# Tuning a nanobody against an archaeal Fe-S cluster protein

The target is an Fe-S cluster protein from Archaea. The nanobody sits on a surface made mostly of helices and the loops between them, where lysines and aspartates lie among hydrophobic side chains.

Target sequence: MTNTLYRENIMEHYRNPRNYGKLENPDLEYLGENLSCGDSLRFTLKMKKEKLDEIRFTGEACAISKAAASMLSEKILGIFIEDIMKIRKDDILKMLNIEIGPVRMKCALLPLESIQTAIRGKNDKSA

Starting nanobody: DVQLQASGGGSVQAGGSLRLSCVASQNIFGITVLGWYRQVPGSQRERVALILFSHPYYAGSVEGRFTISRDNAKNSIYLQMNNLKPEDSAVYYCRATLKRIYWGQGTQVTVSS

The predicted pose of the binder on its target:
């Protein structure tokens, strides 16, 4: 019953993904891949004054991965980059709020891991 | 747009307590970041505490003394400040981030030694 409403929200985000596309001149770009199921999501990010100013994503992915990317991209706009790095795996699972088994766990977490990896790569290379 | 109204500031002796409140003009349930910042004249605003999704984080100088909380039913964010010190004196601003950052107007906290 409650689980059904959350699944419907996932399907809505899958069909109508927010922030879908690619930024023309991004500050960061990363291709996240889940080799287990062939999911592939590309993220482009633009920062302004150490905050996330714009984000877009494209790719071929299952409903859970794409919905997670859609939801997360909306929730992190305007947040300091350092705070995006503090987002935990359980925050994503609570955002989706459905039961996710071990096989689908990587699908759910692909967007967070991809975005954080993109940000981490900049810090490593800039240092 | 979100409007934030901060209150609860005042004067207190060192070792005392205050509870700051911040009321939002709309539902805060889905807001990713809720926080409290403070500023003394001539300095930049510094982060005191925030809730990121459901997890609280604190500046080291206030950890163990301050508690940030939220009440979604009242669209309110709170900062319980215990064992206050003179160095806690500042204007305290609440913050919410929903695609962009929204600030409250500030509330003055003054701690006398």
């Amino acid at each position: 019953m409650t689980n059904t409403l959350y699944r419907e929200n996932i399907m809505e985000h899958y069909r109508n993904p927010r922030n879908y596309g690619k930024l023309e001149n991004p500050d960061l770009e990363y291709l996240g891949e889940n080799l287990s199921c062939g999911d592939s999501l590309r993220f482009t990010l633009k920062m302004k004054k150490e905050k996330l100013d714009e984000i877009r994503f494209t790719g071929e992915a299952c409903a859970i991965s794409k919905a997670a990317a859609s939801m997360l991209s909306e929730k992190i706009l305007g947040i300091f980059i350092e705070d995006i790095m503090k987002i935990r795996k359980d925050d994503i699972l609570k955002m989706l709020n459905i039961e996710i088994g071990p096989v689908r766990m990587k699908c759910a977490l692909l967007p967070l891991e991809s975005i954080q990896t993109a940000i981490r790569g900049k810090n490593d290379k800039s240092a | 747009d979100v409007q934030l109204q901060a209150s609860g500031g005042g004067s207190v002796q060192a070792g005392g307590s205050l509870r700051l409140s911040c009321v939002a003009s709309q539902n805060i349930f889905g807001i990713t970041v809720l926080g409290w910042y403070r500023q003394v004249p001539g300095s930049q605003r510094e982060r005191v505490a925030l809730i990121l999704f459901s997890h609280p984080y604190y500046a080291g100088s206030v950890e163990g003394r301050f508690t940030i909380s939220r009440d979604n039913a009242k669209n309110s964010i709170y900062l319980q400040m215990n064992n206050l010190k003179p160095e806690d004196s500042a204007v305290y601003y609440c913050r919410a981030t929903l695609k962009r950052i929204y600030w409250g107007q500030g509330t003055q906290v003054t701690v006398s030694s």

Every structure and every effect described here comes from computational prediction, with nothing measured. Residues are numbered sequentially along each chain, without an antibody numbering scheme. Each mutant is built on and compared with the current lead, which at first is the starting nanobody.

## CDR2 and CDR1 along the target's helices and loops

Y57W comes out far behind the starting design in the prediction. The binder's Tyr57, in CDR2, rests against target Lys86 and hydrogen bonds to target Arg88. Tryptophan keeps the Lys86 contact but loses the hydrogen bond. Elsewhere, binder His55 loses its bond to target Asp90 and CDR1 gives up contacts while CDR3 gains some, which suggests that the larger ring shifts the whole nanobody.

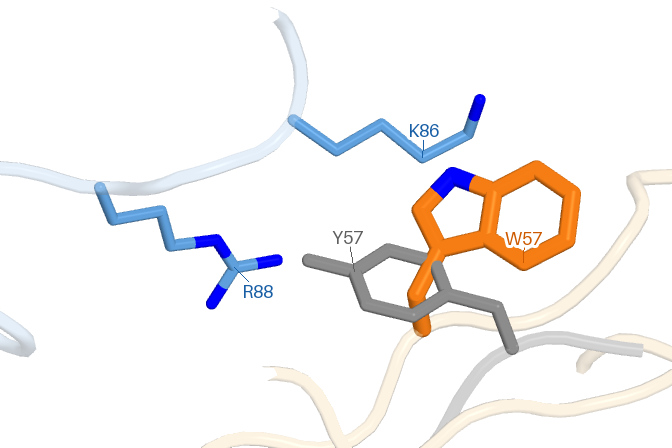
Y57W beside target Lys86 and Arg88, with the old side chain in gray, the new one in orange and target residues in blue. Each close-up shows one of several predicted models, with close polar atoms joined by dashes; the text counts only contacts that most of the models share.

T32D, in CDR1, also lands far behind. The binder's Thr32 hydrogen bonds to the backbone of target Lys75 and lies against both Lys75 and Ile79. Aspartate forms a salt bridge with that lysine, but gives up the backbone bond and the Ile79 contact. The likely lesson is that a charge pair with a flexible lysine is poor compensation for threonine's hydroxyl donor and methyl group.

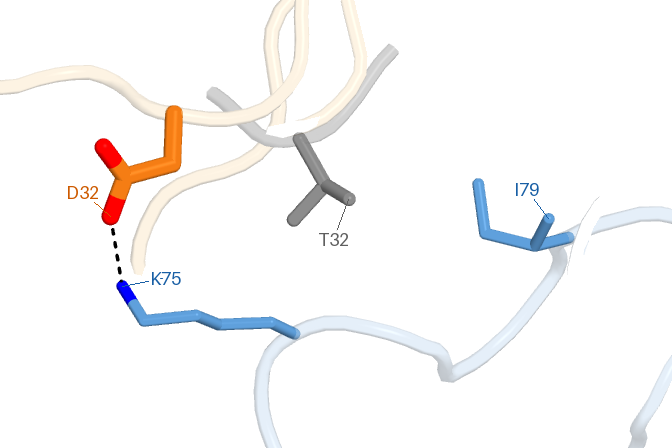
T32D with target Lys75 and Ile79.

With F53Y, the prediction puts the mutant far behind the current lead. The binder's Phe53, in CDR2, nestles against target Lys75, Ile87 and Asp91. The tyrosine version cannot be placed reliably, so there are no new contacts to read. Possibly the ring sits too snugly to accept an added hydroxyl.

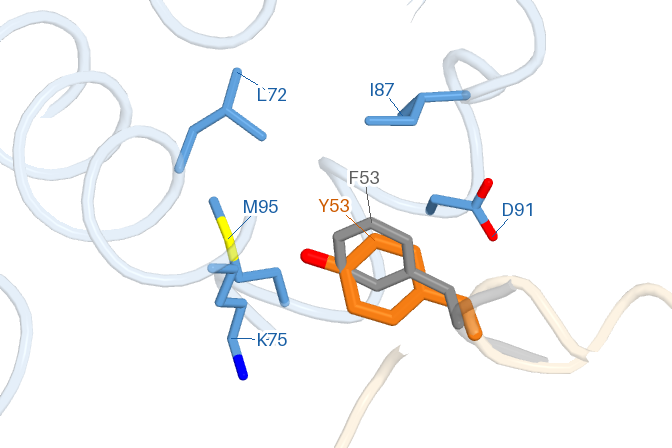
F53Y laid onto the earlier design's pose, among target Leu72, Lys75, Ile87, Asp91 and Met95.

F53R falls far behind as well. Arginine might look like a partner for target Asp91, but the prediction settles on no dependable binding arrangement. A flexible, charged chain is probably a poor substitute for a flat nonpolar ring next to target Ile87 and Lys75.

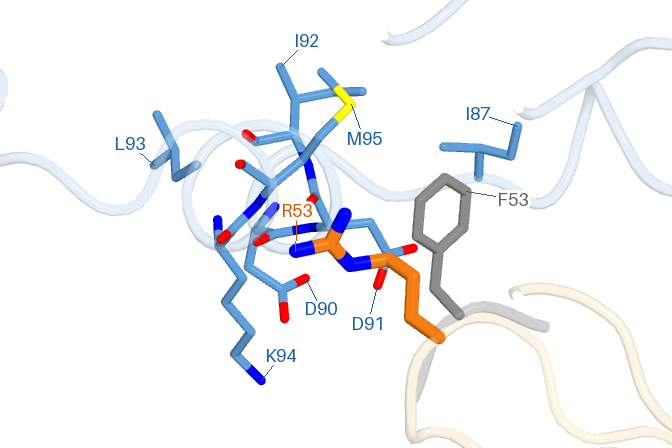
F53R superimposed on the earlier design's pose, near target Ile87, Asp90, Asp91, Lys94 and Met95.

L52F+F53Y trails the current lead by a wide margin. The binder's Leu52 normally leans on target Lys86 and Ile87, right beside Phe53, and with both replaced the docking becomes uncertain. Because F53Y alone already does this, the result tells us little about phenylalanine at position 52.

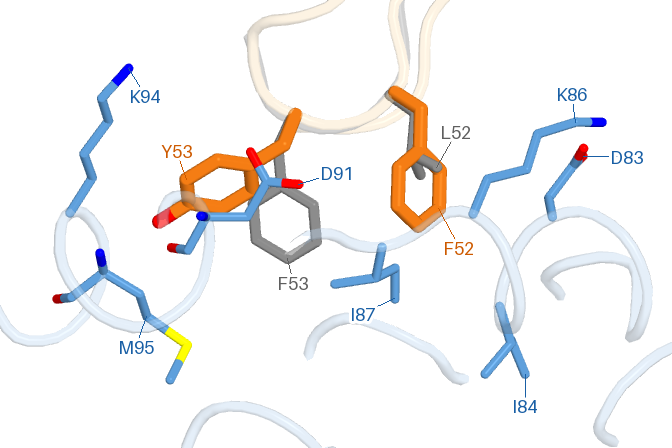
L52F+F53Y laid onto the earlier design's pose, with target residues including Asp83, Lys86, Ile87 and Asp91.

## CDR3 and the tip of CDR2

R95K comes out about level in the prediction. The binder's Arg95, in CDR3, lies against target Phe80, whereas lysine only grazes that ring. The close contact therefore seems to matter little, at least while the positive charge is retained. The current lead keeps its arginine.

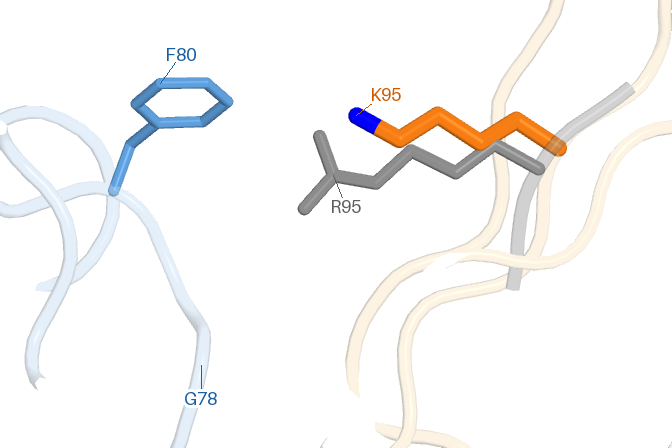
R95K next to target Gly78 and Phe80.

S54I+T97V comes out ahead and becomes the current lead. In CDR2, the binder's Ser54 scarcely reaches target Asp91 and Lys94. Ile54 lies against Lys94, plausibly using the hydrocarbon stretch of the lysine, and makes a backbone hydrogen bond to Asp91. In CDR3, Val97 sits over target Gly78 just as threonine did.

The gain comes despite the loss of hydrogen bonds from binder Gly30 to target Lys75 and from binder His55 to target Arg88, along with the salt bridge from binder Arg47 to target Glu82. Position 54 shows the more visible change, but neither edit is tested alone, so the credit belongs to the pair. Both are carried forward.

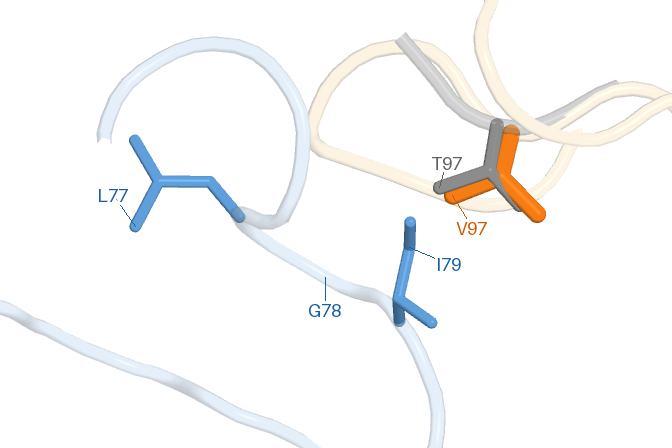
T97V alongside target Leu77, Gly78 and Ile79.

F53H+I101W ends up far behind this new lead. Before the edits, the binder's Phe53 touches target Lys75, Ile87, Asp91 and Met95, and its Ile101, in CDR3, touches target Lys51. Afterward, the modelled complex is too uncertain to interpret. A smaller, more polar ring at 53 is a reasonable suspect given the earlier mutants there, but the bulky tryptophan could contribute too.

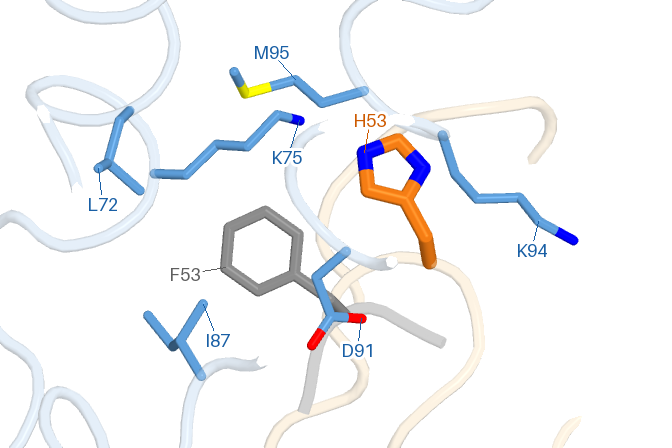
F53H among target Leu72, Lys75, Ile87, Asp91, Lys94 and Met95.

## The polar contacts of CDR1 and CDR2

Y57F comes out behind in the prediction. In the current lead, the binder's Tyr57 rests on target Lys86 and hydrogen bonds to both the Lys86 backbone and target Arg88. Phenylalanine preserves the ring contact and loses those bonds. Since only a hydroxyl is removed, this is fairly direct evidence that the predictions value it.

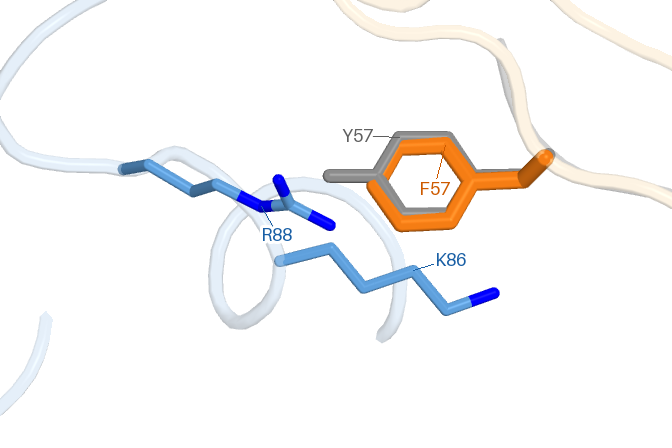
Y57F with target Lys86 and Arg88.

T32D, now on the S54I+T97V background, again finishes far behind. The binder's Asp32 makes the same trade, gaining a salt bridge to target Lys75 at the cost of the bond to its backbone and the contact with target Ile79. Binder Leu52, Val97 and Ile101 also lose contacts, so the disturbance appears to spread well beyond CDR1.

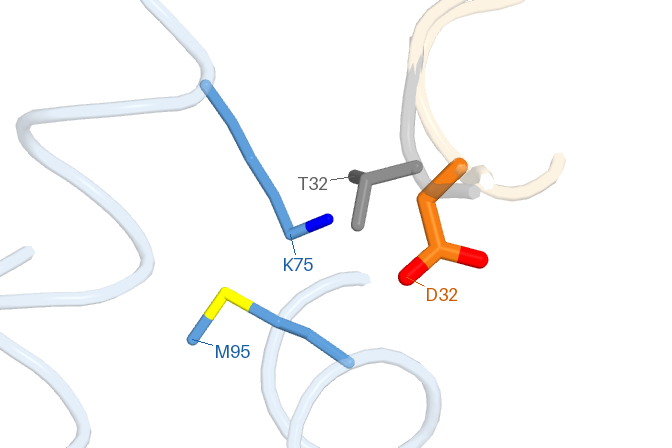
T32D with the old binder laid onto the new pose, showing target Lys75 and Met95.

The prediction places Y57N far behind the current lead. This mutant has no trustworthy position on the target, so any explanation is tentative. Asparagine can hydrogen bond, but it is probably too short to cover target Lys86 and reach the partners of the tyrosine hydroxyl. Its larger setback compared with Y57F suggests that the ring matters too.

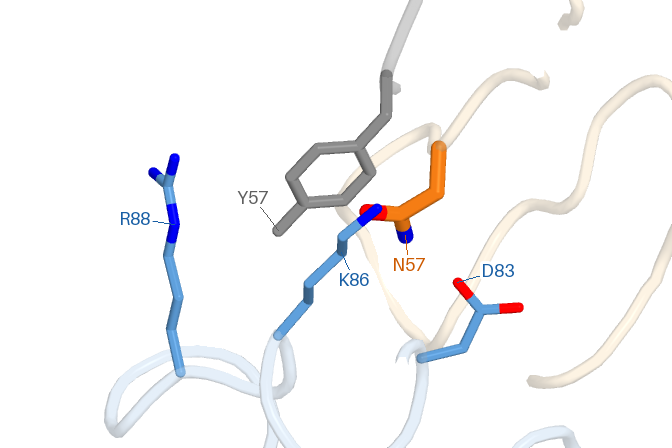
Y57N near target Asp83, Lys86 and Arg88.

H55L, also in CDR2, drops far behind. The binder's His55 lies against target Arg88 and hydrogen bonds to target Asp90 and Asp91. With leucine, no convincing complex emerges. Leucine is similar in size but its side chain cannot hydrogen bond, which would presumably leave those carboxylates facing a greasy group.

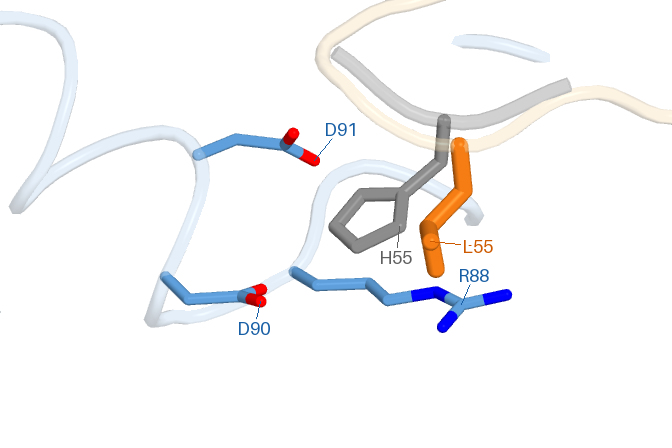
H55L laid onto the earlier design's pose, beside target Arg88, Asp90 and Asp91.

## The hydrophobic center and its rim

F53I leaves the design far behind in the prediction. The binder's Ile53 still reaches target Lys75, Asp91 and Met95, but loses phenylalanine's contact with Ile87. Binder Thr32 also comes away from target Ile79, binder Val97 leaves target Gly78, and binder Tyr57 loses its bond to target Arg88. Hydrophobicity alone seems insufficient here, and the ring's shape and reach may help seat the other loops.

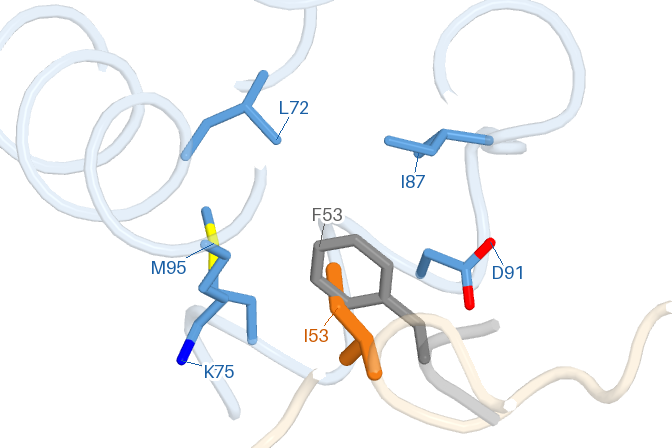
F53I surrounded by target Leu72, Lys75, Ile87, Asp91 and Met95.

V33A, in CDR1, moves ahead in the prediction and joins the current lead. Alanine touches target Ile79 just as valine did, and the differences appear elsewhere. Binder Phe53 now reaches target Leu72, while binder Val97 and Lys99 pick up target Ile79 and Leu77, respectively. Trimming this side chain may let the neighboring loops settle closer to the target.

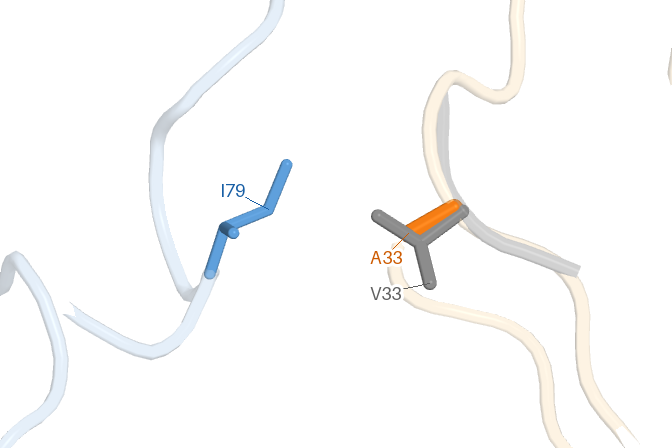
V33A beside target Ile79.

L52N comes out far behind the updated lead. The binder's Leu52 fits against target Asp83, Lys86 and Ile87, whereas the asparagine mutant's placement is unresolved. The charged neighbors might seem to invite a polar residue, but leucine probably suits the spot by covering Ile87 and the nonpolar part of Lys86.

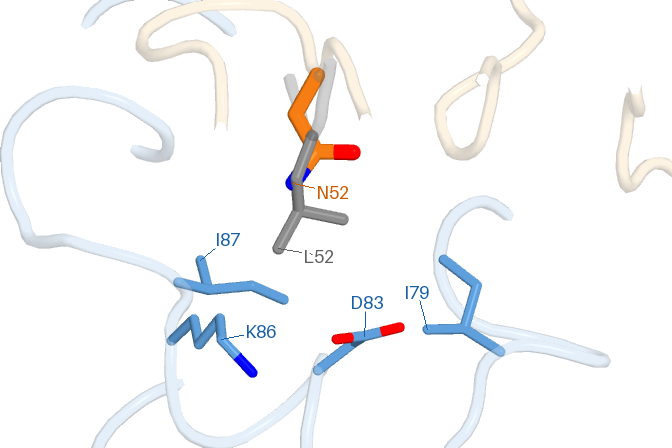
L52N superimposed on the earlier design's pose, with target Ile79, Asp83, Lys86 and Ile87.

I101E comes out ahead in the prediction and is kept. The binder's Ile101 simply rests against target Lys51. Glutamate retains that contact and adds a salt bridge to the lysine, while binder Arg95 regains its contact with target Phe80. Compare T32D, which also pairs an acid with a lysine: the likely difference is that Glu101 adds its charge pair without sacrificing a hydrogen bond.

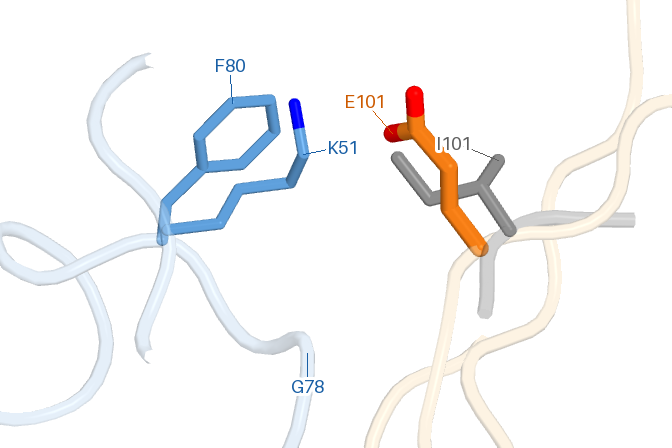
I101E with target Lys51, Gly78 and Phe80.

## The whole interface

The best design overall is V33A+S54I+T97V+I101E. It comes out far ahead of the starting nanobody in the prediction, and its interface is modelled with confidence.

Final nanobody: DVQLQASGGGSVQAGGSLRLSCVASQNIFGITALGWYRQVPGSQRERVALILFIHPYYAGSVEGRFTISRDNAKNSIYLQMNNLKPEDSAVYYCRAVLKREYWGQGTQVTVSS

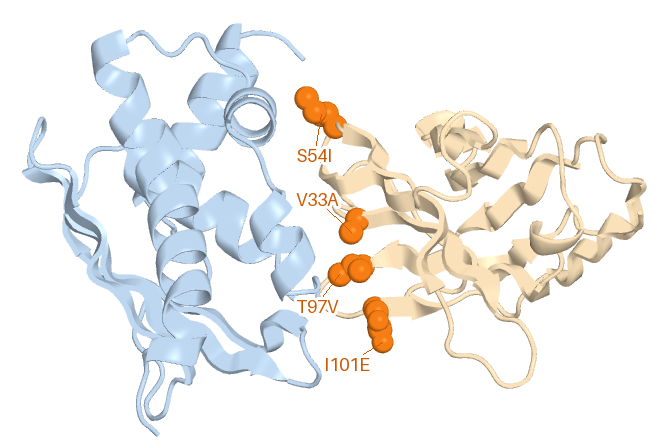
The final complex, with the target in pale blue, the binder in pale orange and the side chains that differ from the start as orange spheres.

The predictions favor a binder that leans heavily on CDR2. They prefer leucine at 52, against target Lys86 and Ile87, and phenylalanine at 53, in the patch lined by target Leu72, Ile87 and Met95. Beside these, they favor histidine at 55 for its hydrogen bonds to target Asp90 and Asp91. Tyrosine at 57 offers both a ring and a hydroxyl, and in the final design it bonds to the backbone of target Lys86, though no longer to Arg88.

Around that center, the predictions favor threonine at 32 to engage the backbone of target Lys75, a small residue at 33 against target Ile79, and an acid at 101 facing target Lys51. Isoleucine at 54 and valine at 97 are favored as a pair, and position 95 accepts arginine or lysine.

They disfavor replacing the plain aromatic ring at 53, putting a polar side chain at 52 or a purely aliphatic one at 55, and removing the hydroxyl at 57. On this lysine-rich surface, a new salt bridge is predicted to help where it adds to existing contacts, and is best avoided where it costs a backbone hydrogen bond and hydrophobic packing.